Student: What surface does this nanobody cover on the target, a bacterial tetratricopeptide repeat-containing protein?

The target sequence: MKAELYINKASMQIKKCDIDGAVCSMKKVIEMNDDKVSNVQAHCFLGEYYFVNQNYTLAKEHLDYILEQQEELENEYDDLLNDEIINANALMELISKYSLA

The starting nanobody: EVQVVESGGGLVQPGGSLRLSCAASGFDPDYGRLNFGWYRQAPGNQHERVAIIYNGGNTRYPDSVKGRFTISRDNAKNTGYLQMNSLKSEDTAVYYCAAILKGYPKRRYWGQGTQVTVSS

Modelled complex:
């Protein structure tokens, strides 16, 4: 099954306020490791989720997946993943500024 | 089904200008808004992004074309444009438009390409 199907499933789960289901779907995307775009979308969602739920150690792990490859993502995927790169930087800056992890 | 159609390529002398168009159709508006990107590939080279315009209007260009190329968009027509001025032989390539869906999932939808040749 393509990772994209789990991204679509997570989108519908979010619309129905099934956030726990969306988290499971995004973890499936990461387990499949099918493509960079889906992986970045899933890590960004999970980073946001853990940040909002005050698990800053796990949030940082997911955000670091994105930020450790930021130059590649900007060069090759800025057309697709600009929002994810921006969001990851903003959340990591808050974690650093307030020493949350 | 999403379709992307480029037009406007051709043969031009160095120093000349061309305007490329990229018409996109078949999008479900409920899945988000579009970015447009222009890319090029010369024989033996990898793809190079030459312009991107985001849904909000912000643009980005590599140094190789900055000041010479201008990307724009018409949201009512779901169409992106690339104005190419002061063309050089180095700009010779097949130019590809991508319509970029910003939803879940994010996807690039590619046109078939249009040849731009800059030669005396």
């Amino acid at each position: 099954m393509k990772a994209e199907l789990y991204i679509n499933k997570a989108s519908m789960q979010i619309k129905k306020c099934d956030i726990d289901g969306a988290v499971c779907s995004m973890k499936k995307v990461i387990e499949m490791n099918d493509d960079k775009v889906s992986n970045v979308q899933a890590h960004c969602f999970l980073g946001e989720y853990y940040f909002v739920n005050q698990n800053y150690t796990l949030a940082k792990e997911h955000l670091d997946y994105i930020l450790e490859q930021q130059e590649e993502l900007e060069n090759e995927y800025d057309d697709l993943l600009n929002d994810e790169i921006i969001n990851a930087n903003a959340l990591m800056e808050l974690i650093s500024k307030y020493s949350l992890a | 089904e999403v379709q992307v159609v480029e037009s406007g390529g051709g043969l031009v002398q160095p120093g000349g200008s061309l305007r490329l168009s990229c018409a996109a159709s078949g999008f479900d508006p409920d899945y988000g808004r579009l970015n447009f990107g222009w890319y090029r590939q010369a024989p033996g080279n990898q793809h190079e992004r030459v312009a991107i315009i985001y849904n909000g209007g912000n643009t980005r260009y590599p140094d190789s074309v900055k000041g010479r190329f201008t990307i724009s968009r018409d949201n009512a027509k779901n169409t992106g444009y690339l104005q190419m001025n002061s063309l050089k032989s180095e700009d010779t390539a097949v130019y590809y438009c991508a319509a970029i869906l910003k939803g879940y999932p994010k996807r690039r939808y590619w046109g078939q390409g249009t040849q731009v040749t800059v030669s005396s």

Tutor: It covers a helical surface that includes the target's acid-rich stretch from Glu74 to Glu84, along with Glu4 and Gln41. Numbering is sequential along each chain, not by an antibody scheme. All structures and binding effects here are computed, not measured.

Student: How does the candidate Ile52→Val/Lys102→Arg/Arg107→Lys/Arg108→Glu fare?

Tutor: It ranks lower than the start, our incumbent, and has no reliable pose. Three mutations are conservative, but binder Arg108 forms a salt bridge with target Asp79, which glutamate might repel.

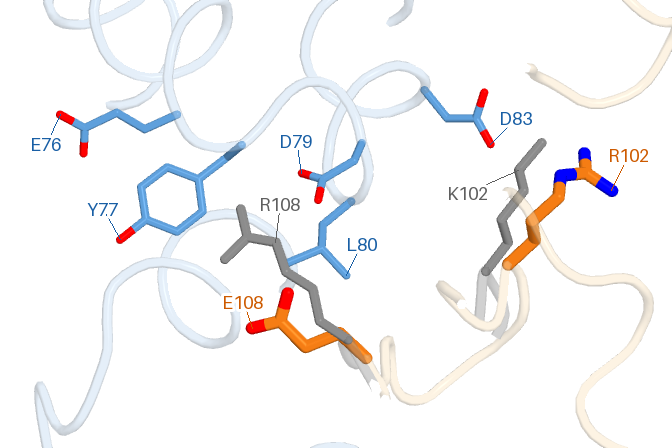
Arg108→Glu/Lys102→Arg overlaid on the earlier pose, with old side chains gray, new ones orange, and target Glu76, Asp79 and Asp83 blue. Here and below, any dashes link polar atoms that lie close in one sampled model; the description keeps to bonds found in a majority of the models.

Student: And Arg108→Leu alone?

Tutor: It underperforms in silico, with no dependable placement. In the binder's CDR3 loop, Arg108 also hydrogen-bonds to the backbone of target Glu76 and rests against Asp79 and Leu80. Leucine offers only packing, so the polar contacts probably matter.

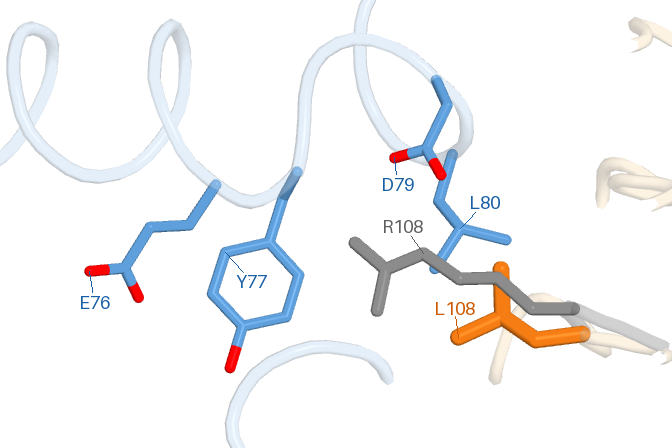
Arg108→Leu on the earlier pose, near target Glu76, Asp79 and Leu80.

Student: What about Ile52→Val/Tyr54→Pro/Arg60→Tyr/Arg108→Ser?

Tutor: This ranks lower, its pose uncertain. Besides Arg108, it replaces CDR2's Tyr54 and Arg60, which both engage target Asp78, so several causes are possible.

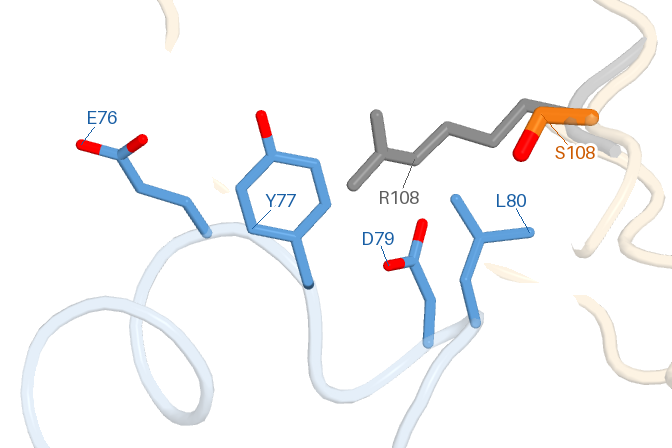
Arg108→Ser on the earlier pose, beside target Glu76, Asp79 and Leu80.

Student: Tyr104→Asp/Arg108→Ser?

Tutor: The pair underperforms and cannot be placed reliably. Binder Tyr104 lies against target Ser11 and Gln41. Losing that ring could hurt, as could making the loop more negative beside an acidic surface.

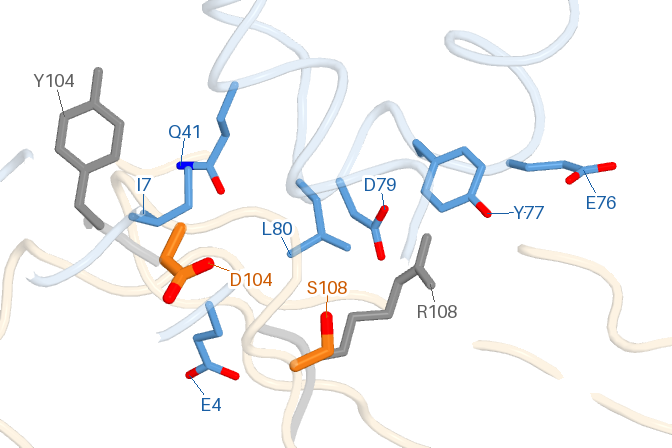
Tyr104→Asp/Arg108→Ser on the earlier pose, with target Ile7, Gln41 and Asp79.

Student: What does Tyr54→Thr do?

Tutor: It ranks lower. Binder Tyr54 hydrogen-bonds to target Asp78 and leans on Asn82. Threonine's hydroxyl may not reach as far in this arrangement, though no trustworthy pose confirms that.

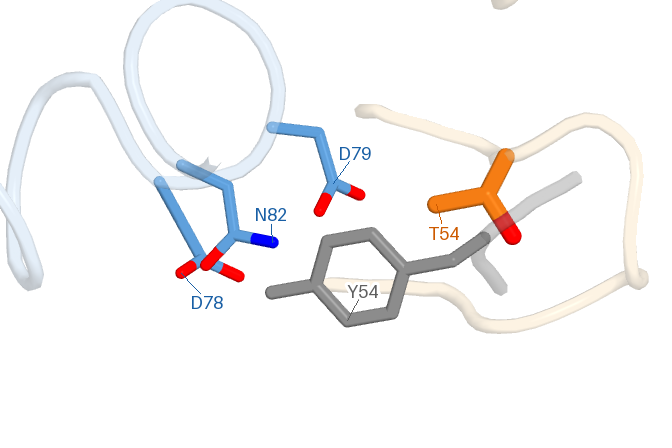
Tyr54→Thr with target Asp78, Asp79 and Asn82.

Student: And Leu101→Asp/Arg108→Ala?

Tutor: The incumbent outperforms it. Binder Leu101 has no steady target contact, while alanine cannot reproduce Arg108's salt bridge. With the pose unresolved, the added acid remains a suspect too.

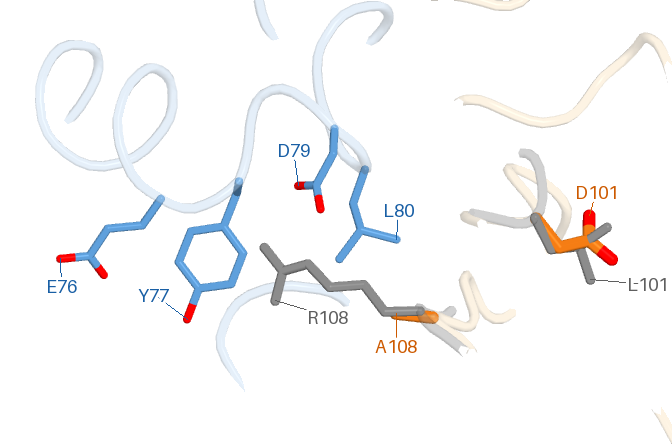
Leu101→Asp/Arg108→Ala on the earlier pose, near target Glu76, Asp79 and Leu80.

Student: How about Tyr54→His/Pro105→Asn/Lys106→Thr/Arg108→His?

Tutor: That ranks lower, without a clear pose. Binder Pro105 sits against target Glu4 and Asn8, and binder Lys106 forms salt bridges with target Asp83 and Glu84. Threonine lacks that charge, but its effect isn't isolated.

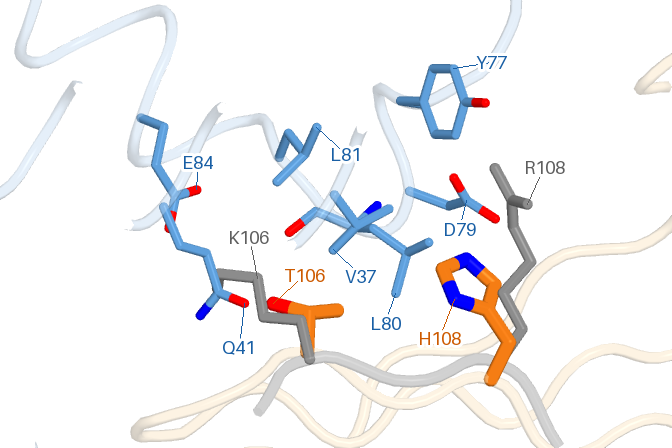
Lys106→Thr/Arg108→His on the earlier pose, with target Gln41, Asp79 and Glu84.

Student: Ile52→Val/Tyr104→Phe/Lys106→Arg/Arg108→Asn?

Tutor: It underperforms in silico, and its contacts are unresolved. The binder keeps a ring at 104 and a charge at 106, so losing Arg108 is a plausible, unproven cause.

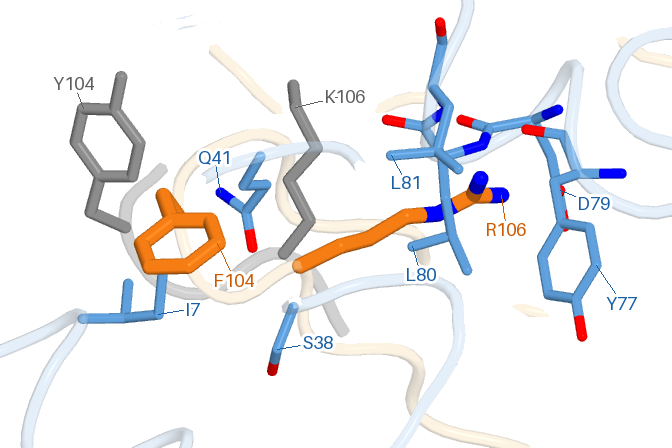
Lys106→Arg/Tyr104→Phe on the earlier pose, with target Ile7, Gln41 and Leu80.

Student: What of Arg108→Ser by itself?

Tutor: It ranks lower, again with no settled pose. A small polar residue falls short here just as leucine does, suggesting that target Asp79 favors arginine's reach and charge.

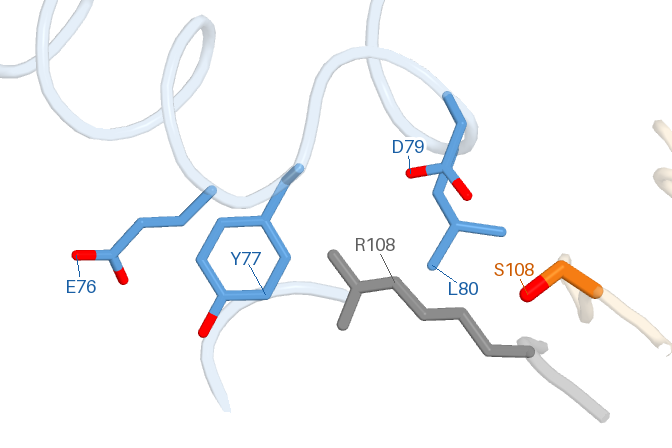
Arg108→Ser with target Glu76, Tyr77, Asp79 and Leu80.

Student: Where does Tyr54→Glu/Tyr104→His rank?

Tutor: Lower than the incumbent, and its placement is uncertain. Glutamate would put a negative charge near target Asp78, and histidine offers target Ser11 and Gln41 a smaller ring. Either could be responsible.

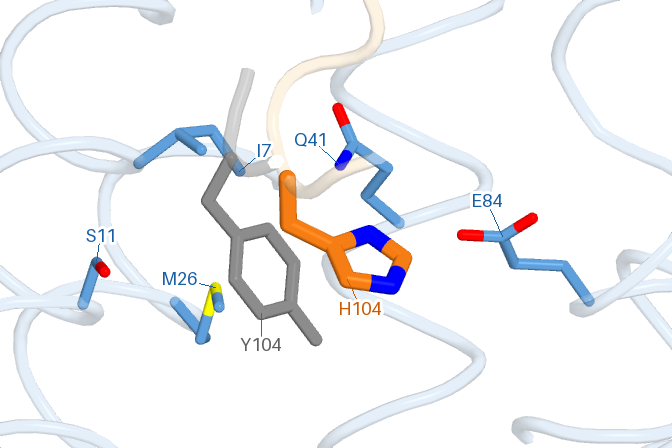
Tyr104→His on the earlier pose, with target Ile7, Ser11, Met26 and Gln41.

Student: And Lys102→Met?

Tutor: It ranks higher and becomes the incumbent. This CDR3 methionine packs against target Asp83 in place of lysine's salt bridge. Binder Lys106 gains a backbone hydrogen bond to target Gln41, while binder Arg108 stops packing against target Asp79. Methionine may let the loop settle better.

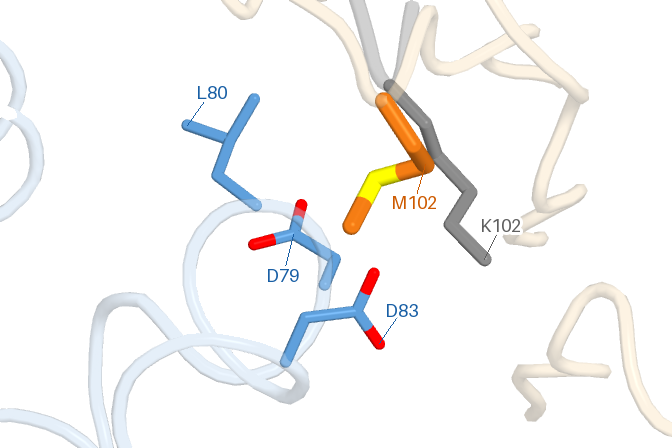
Lys102→Met with target Asp79, Leu80 and Asp83.

Student: What happens with Met102→Ser/Gly103→Ser/Pro105→Ser/Lys106→Phe?

Tutor: It ranks far lower, with no credible pose. Phenylalanine cannot keep binder Lys106's salt bridge to target Glu84, and replacing glycine and proline may reshape CDR3. The four effects can't be separated.

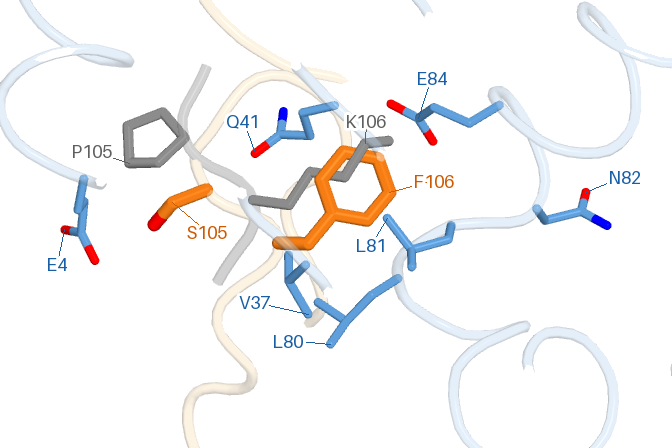
Lys106→Phe/Pro105→Ser on the earlier pose, with target Glu4, Gln41, Leu80 and Glu84.

Student: Arg107→Lys on its own?

Tutor: The incumbent outperforms it by a wide margin. Binder Arg107 forms a salt bridge with target Glu4. Lysine keeps the charge, but in this version of CDR3 arginine's broader head may matter. Without a reliable pose, that remains a guess.

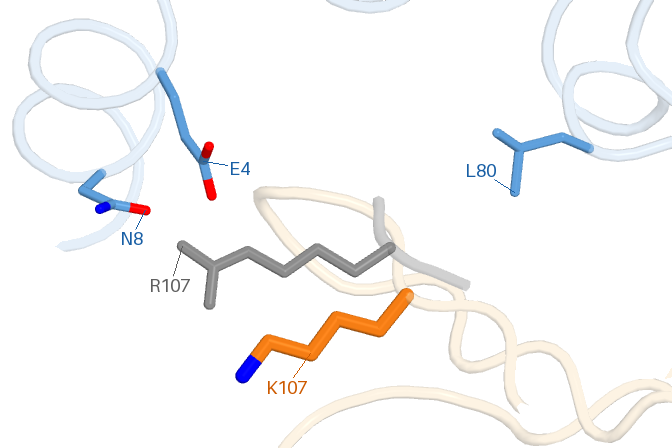
Arg107→Lys with target Glu4, Asn8 and Leu80.

Student: How does Pro29→Phe/Tyr54→Ser/Asn55→Ser/Lys106→Asp fare?

Tutor: It outperforms the incumbent in silico, and all four mutations carry forward. The pose shifts. Binder Ser54 hydrogen-bonds to target Asp83, where tyrosine rested on Asn82. Binder Phe29, in CDR1, and Ser55 only graze target Lys15 and Asp83, respectively, from positions that had no steady contact. Binder Asp106 keeps none of lysine's contacts, and Tyr104 loses packing, but binder Arg33 gains a salt bridge to target Glu84. The new arrangement may offset the losses, though no single mutation can take the credit.

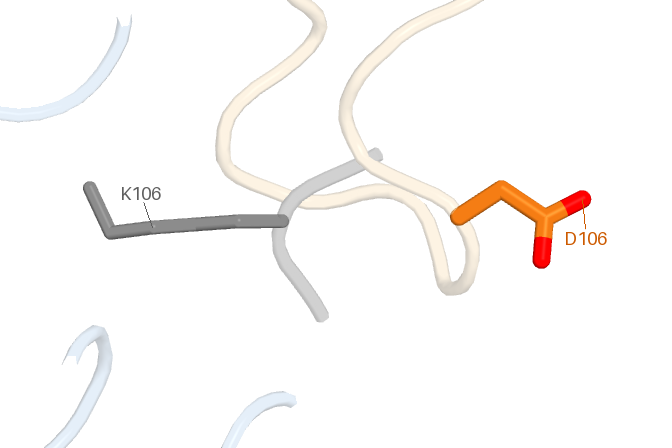
Lys106→Asp with the old binder laid onto the new pose, and no target residue close enough to draw.

Student: And Ile100→Leu/Arg107→Lys?

Tutor: The pair ranks higher and takes over as incumbent. Binder Leu100 lies against target Asp79 and Leu80, as isoleucine does. In the shifted pose, binder Arg107 has polar contacts with target Asp35 and Ser38; lysine loses these but keeps the packing against Val37 and Leu80. The contacts don't explain the gain. Since Arg107→Lys alone ranks far lower on the earlier incumbent, its effect may depend on the pose, or leucine may compensate.

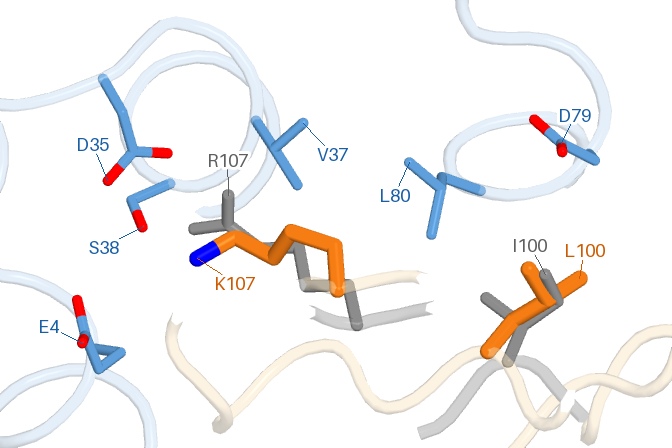
Ile100→Leu/Arg107→Lys with target Asp35, Val37, Asp79 and Leu80.

Student: What about Asp106→Lys?

Tutor: It ranks higher, so lysine returns in the new incumbent. Where aspartate has no steady partner, binder Lys106 forms salt bridges with target Asp83 and Glu84 and hydrogen-bonds to Gln41 and the Leu80 backbone. The pose shifts again, bringing binder Tyr104 against target Ile7. Positive charge seems to suit this spot, which suggests that the candidate introducing Asp106 advanced despite it.

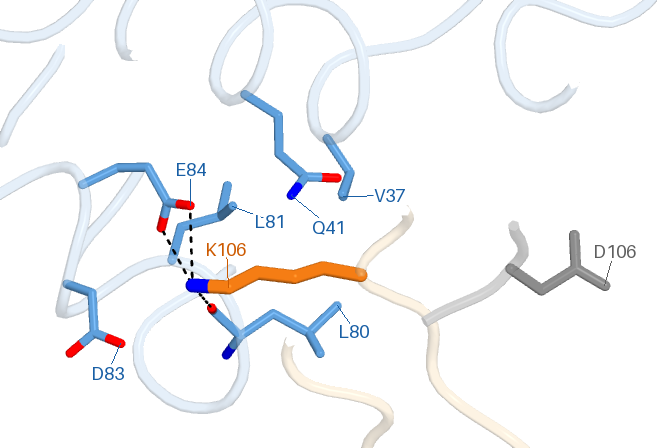
Asp106→Lys with the old binder laid onto the new pose, near target Gln41, Leu80, Asp83 and Glu84.

Student: Pro105→Tyr?

Tutor: It underperforms heavily. Tyrosine touches target Glu4 and Ile7 just as proline does, but binder Gly103 loses its backbone hydrogen bond to target Gln41. Binder Tyr104 gains one, yet leaves target Ile7 and Met26. Proline's rigidity probably helps position its neighbors.

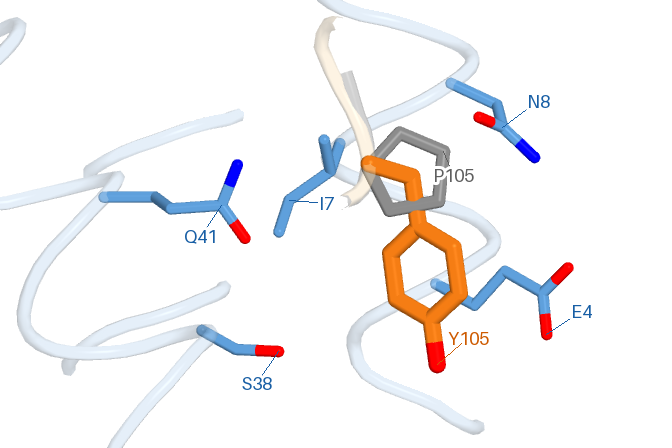
Pro105→Tyr with target Glu4, Ile7 and Gln41.

Student: What does Lys107→Asn do?

Tutor: It ranks far lower. In the incumbent, binder Lys107 forms a salt bridge with target Glu4. Neutral asparagine instead rests on target Val37 and Leu80, and the pose shifts, costing contacts at binder Gly103 and Tyr104. The charge may help anchor the incumbent's arrangement.

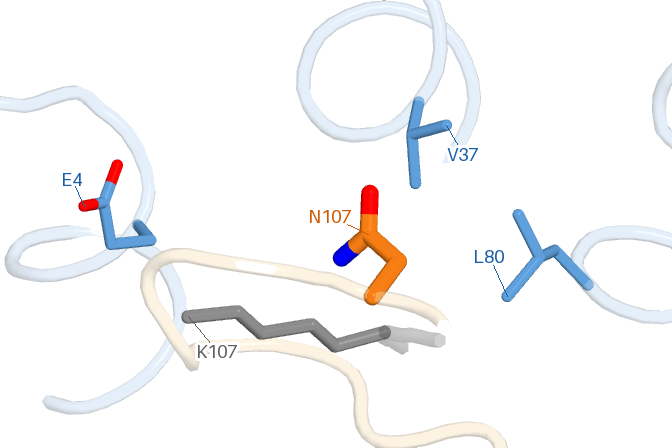
Lys107→Asn with target Glu4, Val37 and Leu80.

Student: And Gly103→Asn?

Tutor: The incumbent outperforms it. The backbone hydrogen bond to target Gln41 survives, while binder Asp30 loses its own to target Lys15. The local contacts don't explain the drop, though glycine's flexibility may suit the loop.

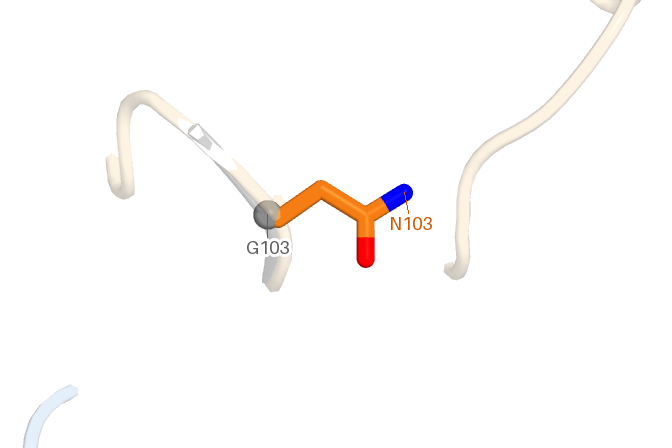
Gly103→Asn, with no target residue close enough to draw.

Student: Which design is best overall?

Tutor: The one carrying Pro29→Phe/Tyr54→Ser/Asn55→Ser/Ile100→Leu/Lys102→Met/Arg107→Lys. It ranks far higher than the start, and its interface is predicted with moderate confidence.

Its sequence: EVQVVESGGGLVQPGGSLRLSCAASGFDFDYGRLNFGWYRQAPGNQHERVAIISSGGNTRYPDSVKGRFTISRDNAKNTGYLQMNSLKSEDTAVYYCAALLMGYPKKRYWGQGTQVTVSS

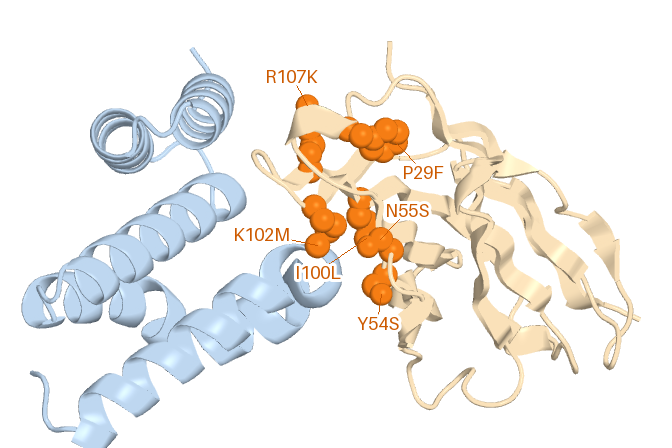
The final complex, with the target pale blue, the binder pale orange, and side chains that differ from the start as orange spheres.

Student: So what does this target want from a binder?

Tutor: The predictions favor a CDR3 with well-placed positive charges: binder Lys106 for target Asp83 and Glu84, binder Arg108 for target Asp79, and a basic residue at 107 for target Glu4, where the choice of lysine or arginine seems to depend on context. They also favor nonpolar Leu100 and Met102 against target Leu80, and Tyr104 against target Ile7 and Met26, flanked by binder Gly103 and Pro105. Outside that loop, binder Arg33, Tyr39 and Arg60 meet target Asp83, Asp79 and Asp78, respectively.

They disfavor removing the positive charges at 106 to 108 or replacing the glycine and proline. Not every salt bridge needs keeping, though: at 102, they prefer methionine to lysine.